The target was the mRNA interferase RelE/StbE from Bacillota, with this sequence: MDKVYNVYWSQTALDELAGILAYPPEVKERIYLESFKRLSYTPTLTAKRIRFGKLEGYWARLGLYQVILVFEVDEDKSVIWIDGIKHKRENVYWKK

The starting design was a minibinder of 75 residues: MSEREIVAEAIRLAFKKGIFEAWLSFQEILENEFPGQLSPEEMDRLKEAFARKLEETGSMSEEEIREFIRRFLRQ

A model of the two together, with the target as the first chain:
Amino acid sequence: MDKVYNVYWSQTALDELAGILAYPPEVKERIYLESFKRLSYTPTLTAKRIRFGKLEGYWARLGLYQVILVFEVDEDKSVIWIDGIKHKRENVYWKK
Amino acid sequence: MSEREIVAEAIRLAFKKGIFEAWLSFQEILENEFPGQLSPEEMDRLKEAFARKLEETGSMSEEEIREFIRRFLRQ
Repeated sequence: MDKVYNVYWSQTALDELAGILAYPPEVKERIYLESFKRLSYTPTLTAKRIRFGKLEGYWARLGLYQVILVFEVDEDKSVIWIDGIKHKRENVYWKK
Repeated sequence: MSEREIVAEAIRLAFKKGIFEAWLSFQEILENEFPGQLSPEEMDRLKEAFARKLEETGSMSEEEIREFIRRFLRQ
């Protein structure tokens, strides 16, 4: 079993998730819960390291329902902080 | 303003400009449509050049991204 990370959402990221008007609460809950499953193991495998501005060294990945997660990794403490979330496009259709 | 609040603001501004969308699309396009065409050093230079372009312009369409890559490969 590879290293397991403890995943936390910043309050700002939680507010951003709650504020996605296009999605009903059950979709937001799926996004939230899947993030723990996905980021607890090999969190950067499908993510891209950011190289611009004050966010250099942070990571971005595509999550469920076309959201983009921005996160940071603390390898010494085995911790992931989800610092931001937005939908990939403004008028994204969603399905159950 | 705390450090986490500064980062949160930077993330919000980058999303407003469409930078993360273009960044992810660029790397997906590069991996799927241009495999094996760049050395590791060339890949790093391309990624850095694209990051600079995004900071200047913000959002880029997928076709604009493809053209940026093609132009880099010819130089």

The site lay mainly on the target's strands and a neighbouring loop. Binder helix 1 set I11 and F15 against a largely hydrophobic surface that included target L55, I68, V70 and I85. Helix 2 placed F20, W23 and L24 around target I50, F52 and A60, and helix 3 ran past target R51, F52 and G53. Salt bridges joined binder E31 to target K48 and binder D44 to target R51.

All structures and changes in binding came from computation, and none from measurement. Each mutant was made from, and compared with, the best design so far, called the baseline.

## Mutant 1: L24F/E48R/E55Q

L24F in helix 2, with E48R/E55Q in helix 3, came out behind in the prediction. No reliable pose emerged. Binder L24 had rested on target K48, A60 and I68, E48 had grazed R51, and E55 had touched F52 and hydrogen-bonded to the G53 backbone. A ring may have crowded position 24, or the new arginine may have repelled target R51, but the effects could not be separated.

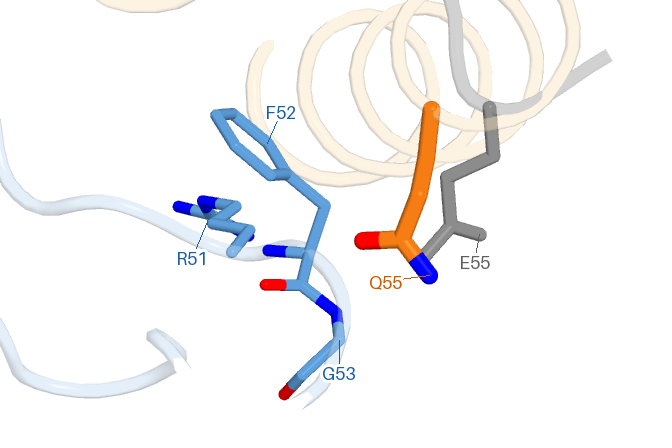
E55Q is laid onto the earlier pose near target R51, F52 and G53, with the old side chain gray, the new one orange and target residues blue. Throughout, dashed lines are the polar contacts of just the one model drawn; only those that persist from model to model count as bonds in the text.

## Mutant 2: R4A

With R4A in helix 1, predicted binding was reduced. The arginine had only brushed target W81, yet without it the binder could not be placed with confidence. So faint a contact did not explain the result.

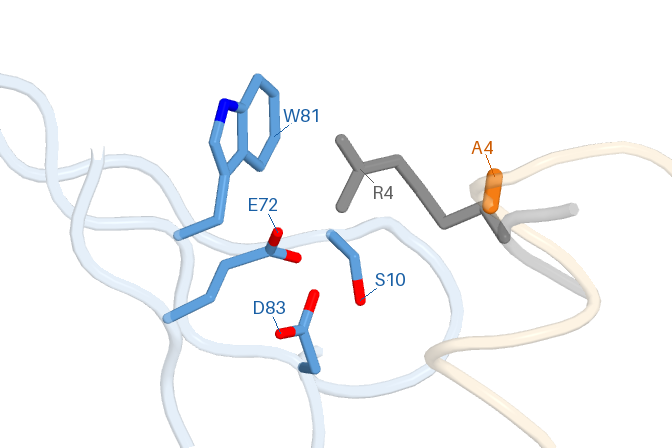
R4A is overlaid on the earlier pose beside target S10, E72, W81 and D83.

## Mutant 3: W23E

W23E, in helix 2, was inferior by the score and left the pose uncertain. The tryptophan had lain along target R49, I50, R51 and F52 and hydrogen-bonded to the R49 backbone. Glutamate offers neither a broad ring nor a hydrogen-bond donor, which probably made it a poor substitute.

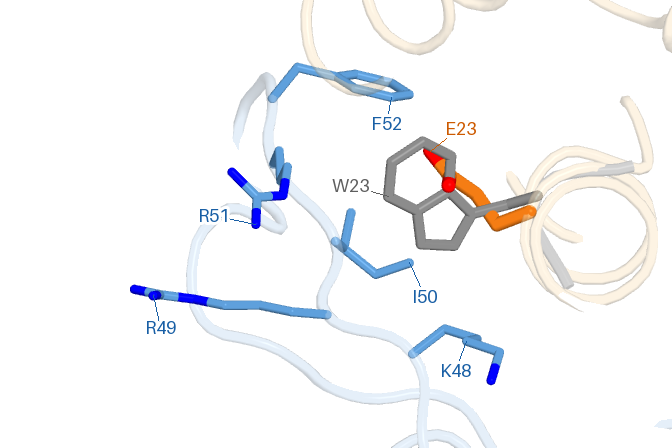
W23E is shown with target K48, R49, I50, R51 and F52.

## Mutant 4: R4E/F20W

R4E in helix 1 and F20W in helix 2 gave an expected weaker binder, with no dependable pose. Binder F20 had nestled among target I50, F52, L55, I68 and V70, where tryptophan may have been too large. However, removing R4, despite its faint contact with target W81, had already been unfavorable on its own.

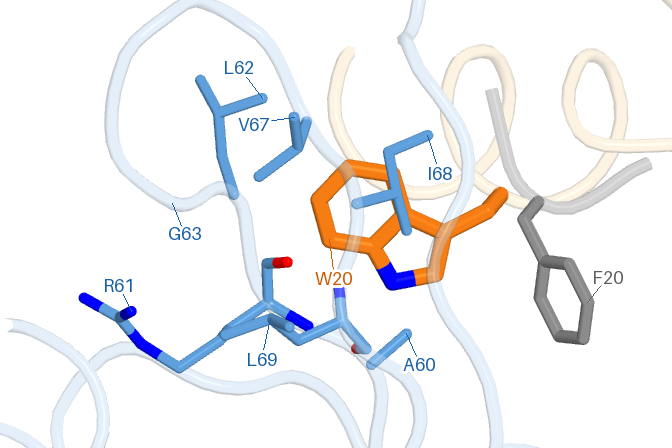
F20W is superimposed on the earlier pose near target A60, L62, I68 and their neighbours.

## Mutant 5: K17R/I19M

On making K17R in helix 1 and I19M in helix 2, the modelled interface improved greatly. Position 17 had no lasting target contact before or after. M19 met target F52 as isoleucine had, and binder L54 now reached that ring too. Flexible, unbranched methionine may have let the binder close around F52 more snugly, although neither change was tested alone. This became the baseline.

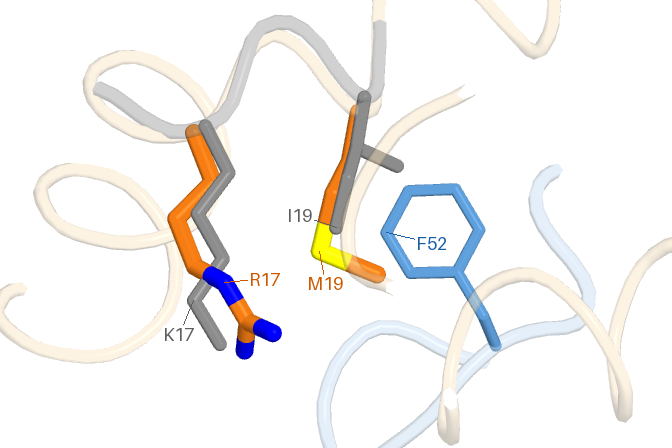
I19M and K17R are shown with target F52.

## Mutant 6: W23Y

W23Y in helix 2 came out behind in the prediction. Tyrosine kept target I50 and F52 and reached G53 and L55, but gave up R51 and R49, including the backbone hydrogen bond. The binder shifted, and helix 1 traded its contacts through I6, V7 and A10 for new ones through R4, I11 and R12. An aromatic ring alone was apparently not enough to hold the original arrangement.

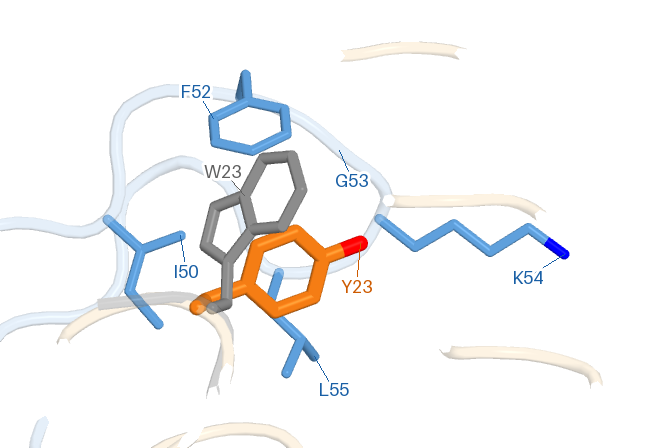
W23Y is shown with the old binder laid onto the new pose, beside target I50, F52, G53, K54 and L55.

## Mutant 7: D44W/E48Y

Predicted binding fell sharply with D44W/E48Y in helix 3, and no convincing pose remained. In the baseline, both acids had formed salt bridges with target R51. Bulky, neutral rings could not supply that charge pairing, a plausible reason for the loss.

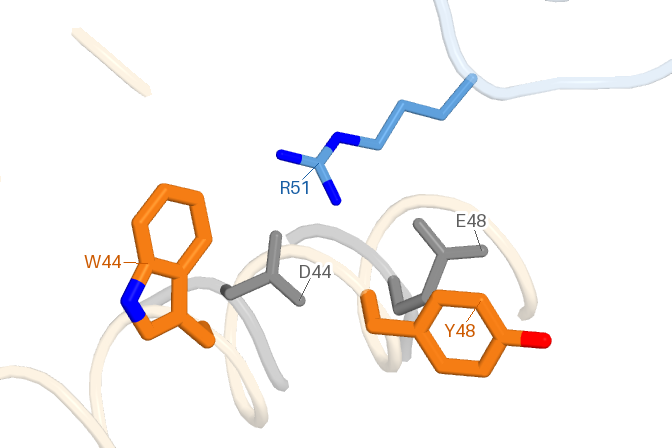
D44W and E48Y are placed on the earlier pose next to target R51.

## Mutant 8: Q27H

Q27H, in helix 2, was superior by the score. Histidine leaned on target K48 just as glutamine had. Its flat ring may have fitted the lysine's long chain better, though the contacts showed no clear difference. The change joined the baseline.

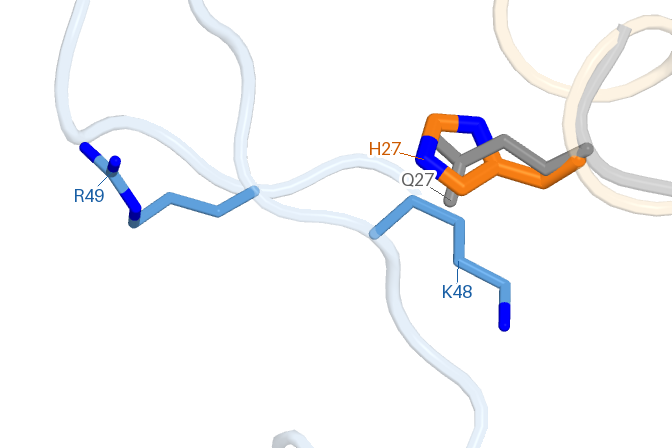
Q27H is shown beside target K48 and R49.

## Mutant 9: F20L/K47F/M60V

F20L in helix 2, K47F in helix 3 and M60V in a loop yielded an expected stronger binder. L20 held on to target I50, F52 and V70 but not L55. F47 still lay against target R51, without the lysine's like charge, and position 60 stayed off the interface. Elsewhere, binder F15 lost target G84 and binder L24 lost R61. Relief of repulsion at R51 was a reasonable explanation, but no mutant isolated it. All three changes were carried forward.

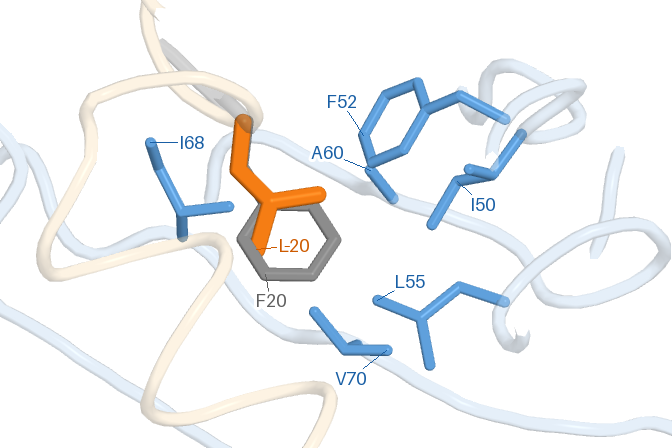
F20L is shown among target I50, F52, L55, A60, I68 and V70.

## Mutant 10: F47G/L54F

With F47G/L54F in helix 3, the modelled interface deteriorated badly. G47 no longer touched target R51, and F54, though larger than leucine, made no stable contact with target F52. New contacts from binder F15 to target G84 and from L20 to I68 did not compensate. Glycine may also have loosened the helix.

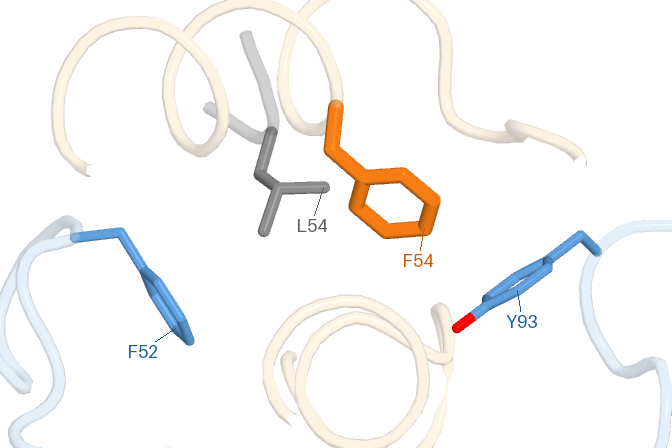
L54F is shown with target F52 and Y93.

## Mutant 11: A8H/S25K/E48N

A8H/S25K/E48N, one change in each helix, came out far behind in the prediction and had no trustworthy pose. Binder A8 had sat against target T12, where histidine may not have fitted. S25 had made no regular target contact, while E48 had paired with target R51 and lain near the like-charged E56. The cause could not be assigned to one change.

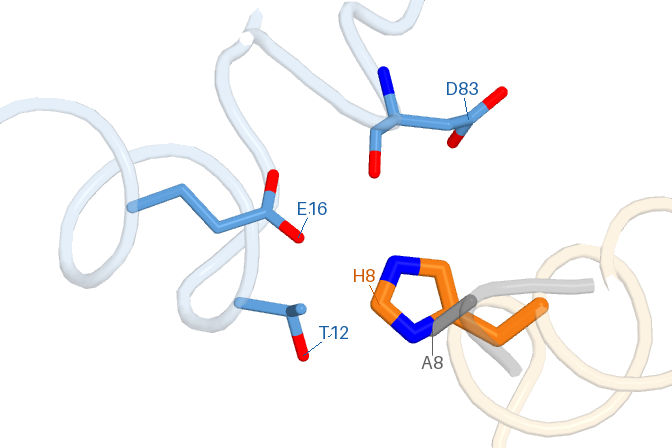
A8H is laid onto the earlier pose near target T12, E16 and D83.

## Mutant 12: K16R/S25K/D44E

K16R/S25K/D44E, again spread over the three helices, greatly reduced predicted binding. Positions 16 and 25 stayed clear of the target, and E44 lacked the aspartate's salt bridge to target R51. The pose moved, separating binder F15 from target V70 and I85, and binder L20 from I50. S25K was shared with the previous mutant, which made it a suspect without proving it responsible.

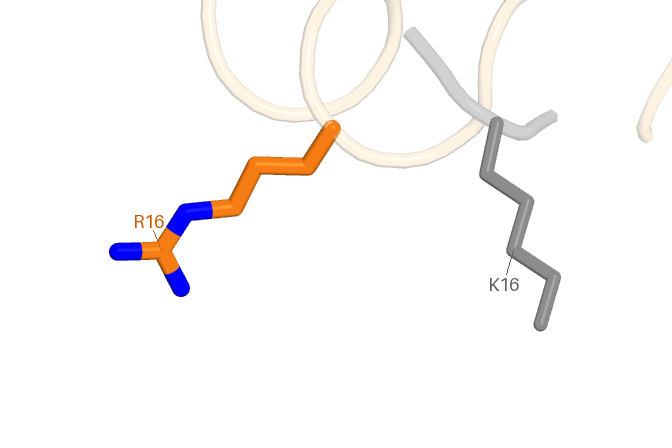
K16R is shown with the old binder laid onto the new pose and no target residue near enough to draw.

## Mutant 13: D44E/A51G

D44E/A51G in helix 3 left predicted binding essentially unchanged. This time E44 kept the salt bridge to target R51, so either acid could serve. G51 only skimmed target R51 and F52, on which alanine had rested. Binder F47 lost R51, while E55 settled against target G53. The baseline was retained.

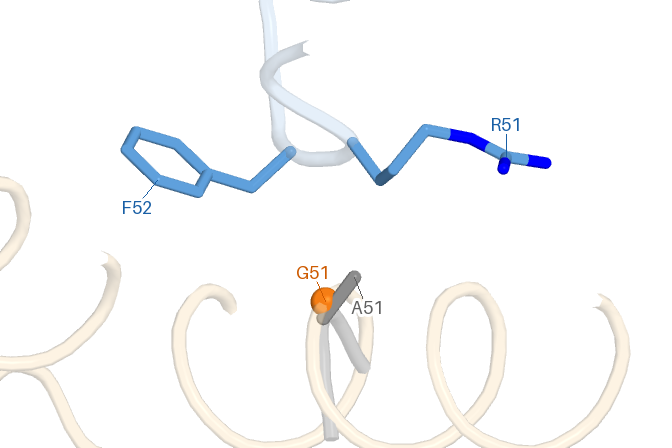
A51G is shown beside target R51 and F52.

## Mutant 14: E48N/A51G

E48N/A51G, also in helix 3, came out about level in the prediction. N48 replaced the salt bridge to target R51 with a hydrogen bond and removed the like charge near target E56, effects that may have offset each other. G51 again gave up most of alanine's contact, and binder E55 again drew closer to target G53. Neither change was kept.

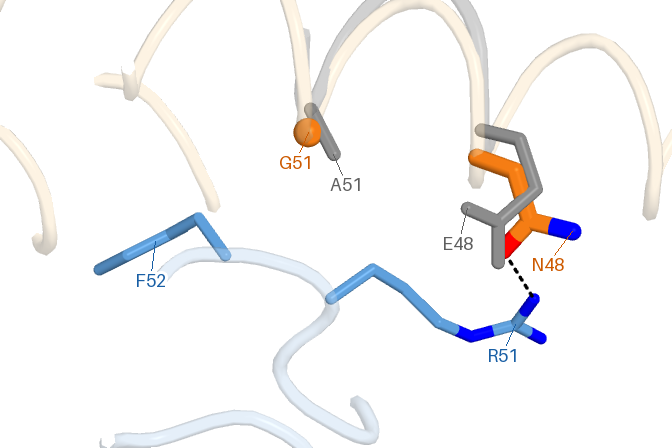
A51G and E48N are shown with target R51 and F52.

## Mutant 15: I11L/A51W

I11L in helix 1 with A51W in helix 3 was far inferior by the score. L11 retained target L55, V70 and D83 but lost G84. W51 left target R51 for I50, kept F52 and hydrogen-bonded to its backbone. Meanwhile binder M19, L20 and W23 all lost F52, suggesting that the large ring had disrupted the cluster around it.

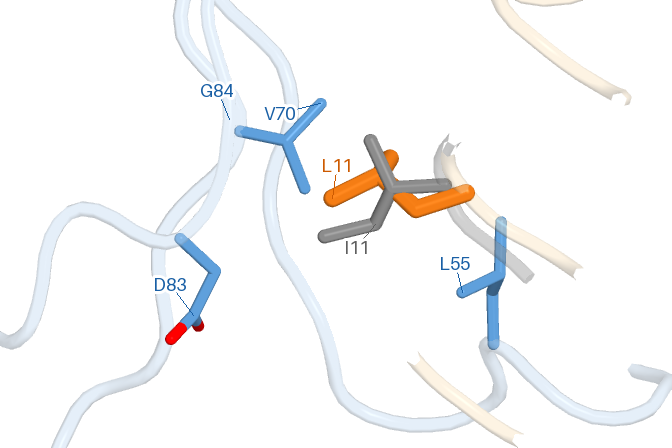
I11L is shown with target L55, V70, D83 and G84.

## Mutant 16: I11L/L24A

I11L in helix 1 and L24A in helix 2 produced an expected much weaker binder. L11 again missed target G84. A24 reached only target I68, abandoning K48, A60 and L62 and probably leaving a gap. A new salt bridge from binder E28 to target K88 did not make up the difference. I11L was never tested alone, so its share remained unclear.

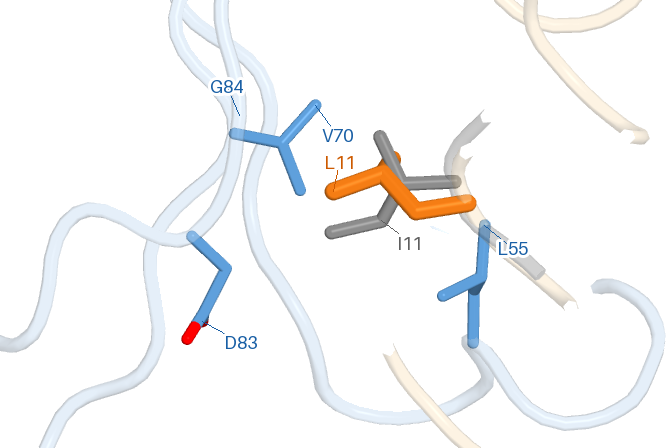
I11L is drawn against target L55, V70, D83 and G84.

## Mutant 17: W23F/H27Q/S59G

The modelled interface deteriorated severely with W23F/H27Q in helix 2 and S59G in a loop, and no secure pose was found. Phenylalanine lacks the ring NH with which W23 presumably bonded to the target R49 backbone. H27Q undid the earlier favorable change beside target K48, while S59 had made no persistent target contact.

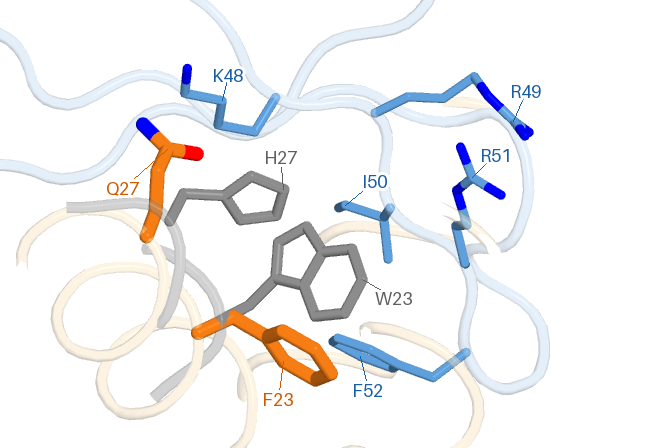
W23F and H27Q are overlaid on the earlier pose near target K48, R49, I50, R51 and F52.

## What the predictions favored

The best design was mutant 9, which carried K17R/I19M/F20L/Q27H/K47F/M60V. It had a confidently modelled interface and came out far ahead of the start in the prediction.

Its sequence was: MSEREIVAEAIRLAFKRGMLEAWLSFHEILENEFPGQLSPEEMDRLFEAFARKLEETGSVSEEEIREFIRRFLRQ

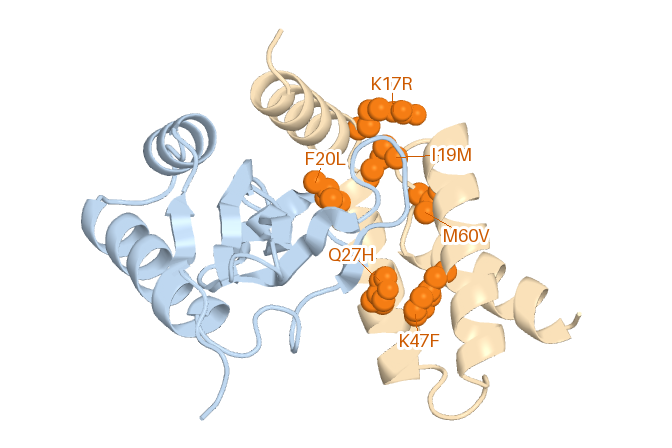
The whole final complex is shown with the target pale blue, the binder pale orange and the side chains that differ from the start as orange spheres.

The predictions favored a close hydrophobic fit around target F52, supplied by binder M19, L20, W23, A51 and L54. Position 23 needed tryptophan, with its broad ring and backbone hydrogen bond, and position 51 suited a small side chain. Binder I11, F15 and L24 covered the adjoining strands, and mutants that altered I11 or L24 all fell behind, though always in company with other changes.

At the charged edges, the predictions favored histidine at 27 beside target K48, and arginine at 4, which finally paired with target D83. Target R51 was best met by an acid at 44, an acid or hydrogen-bonding amide at 48, and probably a neutral ring at 47.

The clearest things to avoid were replacing W23 and stripping R4 to alanine. On the less direct evidence of combined changes, the predictions also disfavored added bulk at 8, 20, 51 or 54, lysine at 25, and the loss of both acids facing target R51.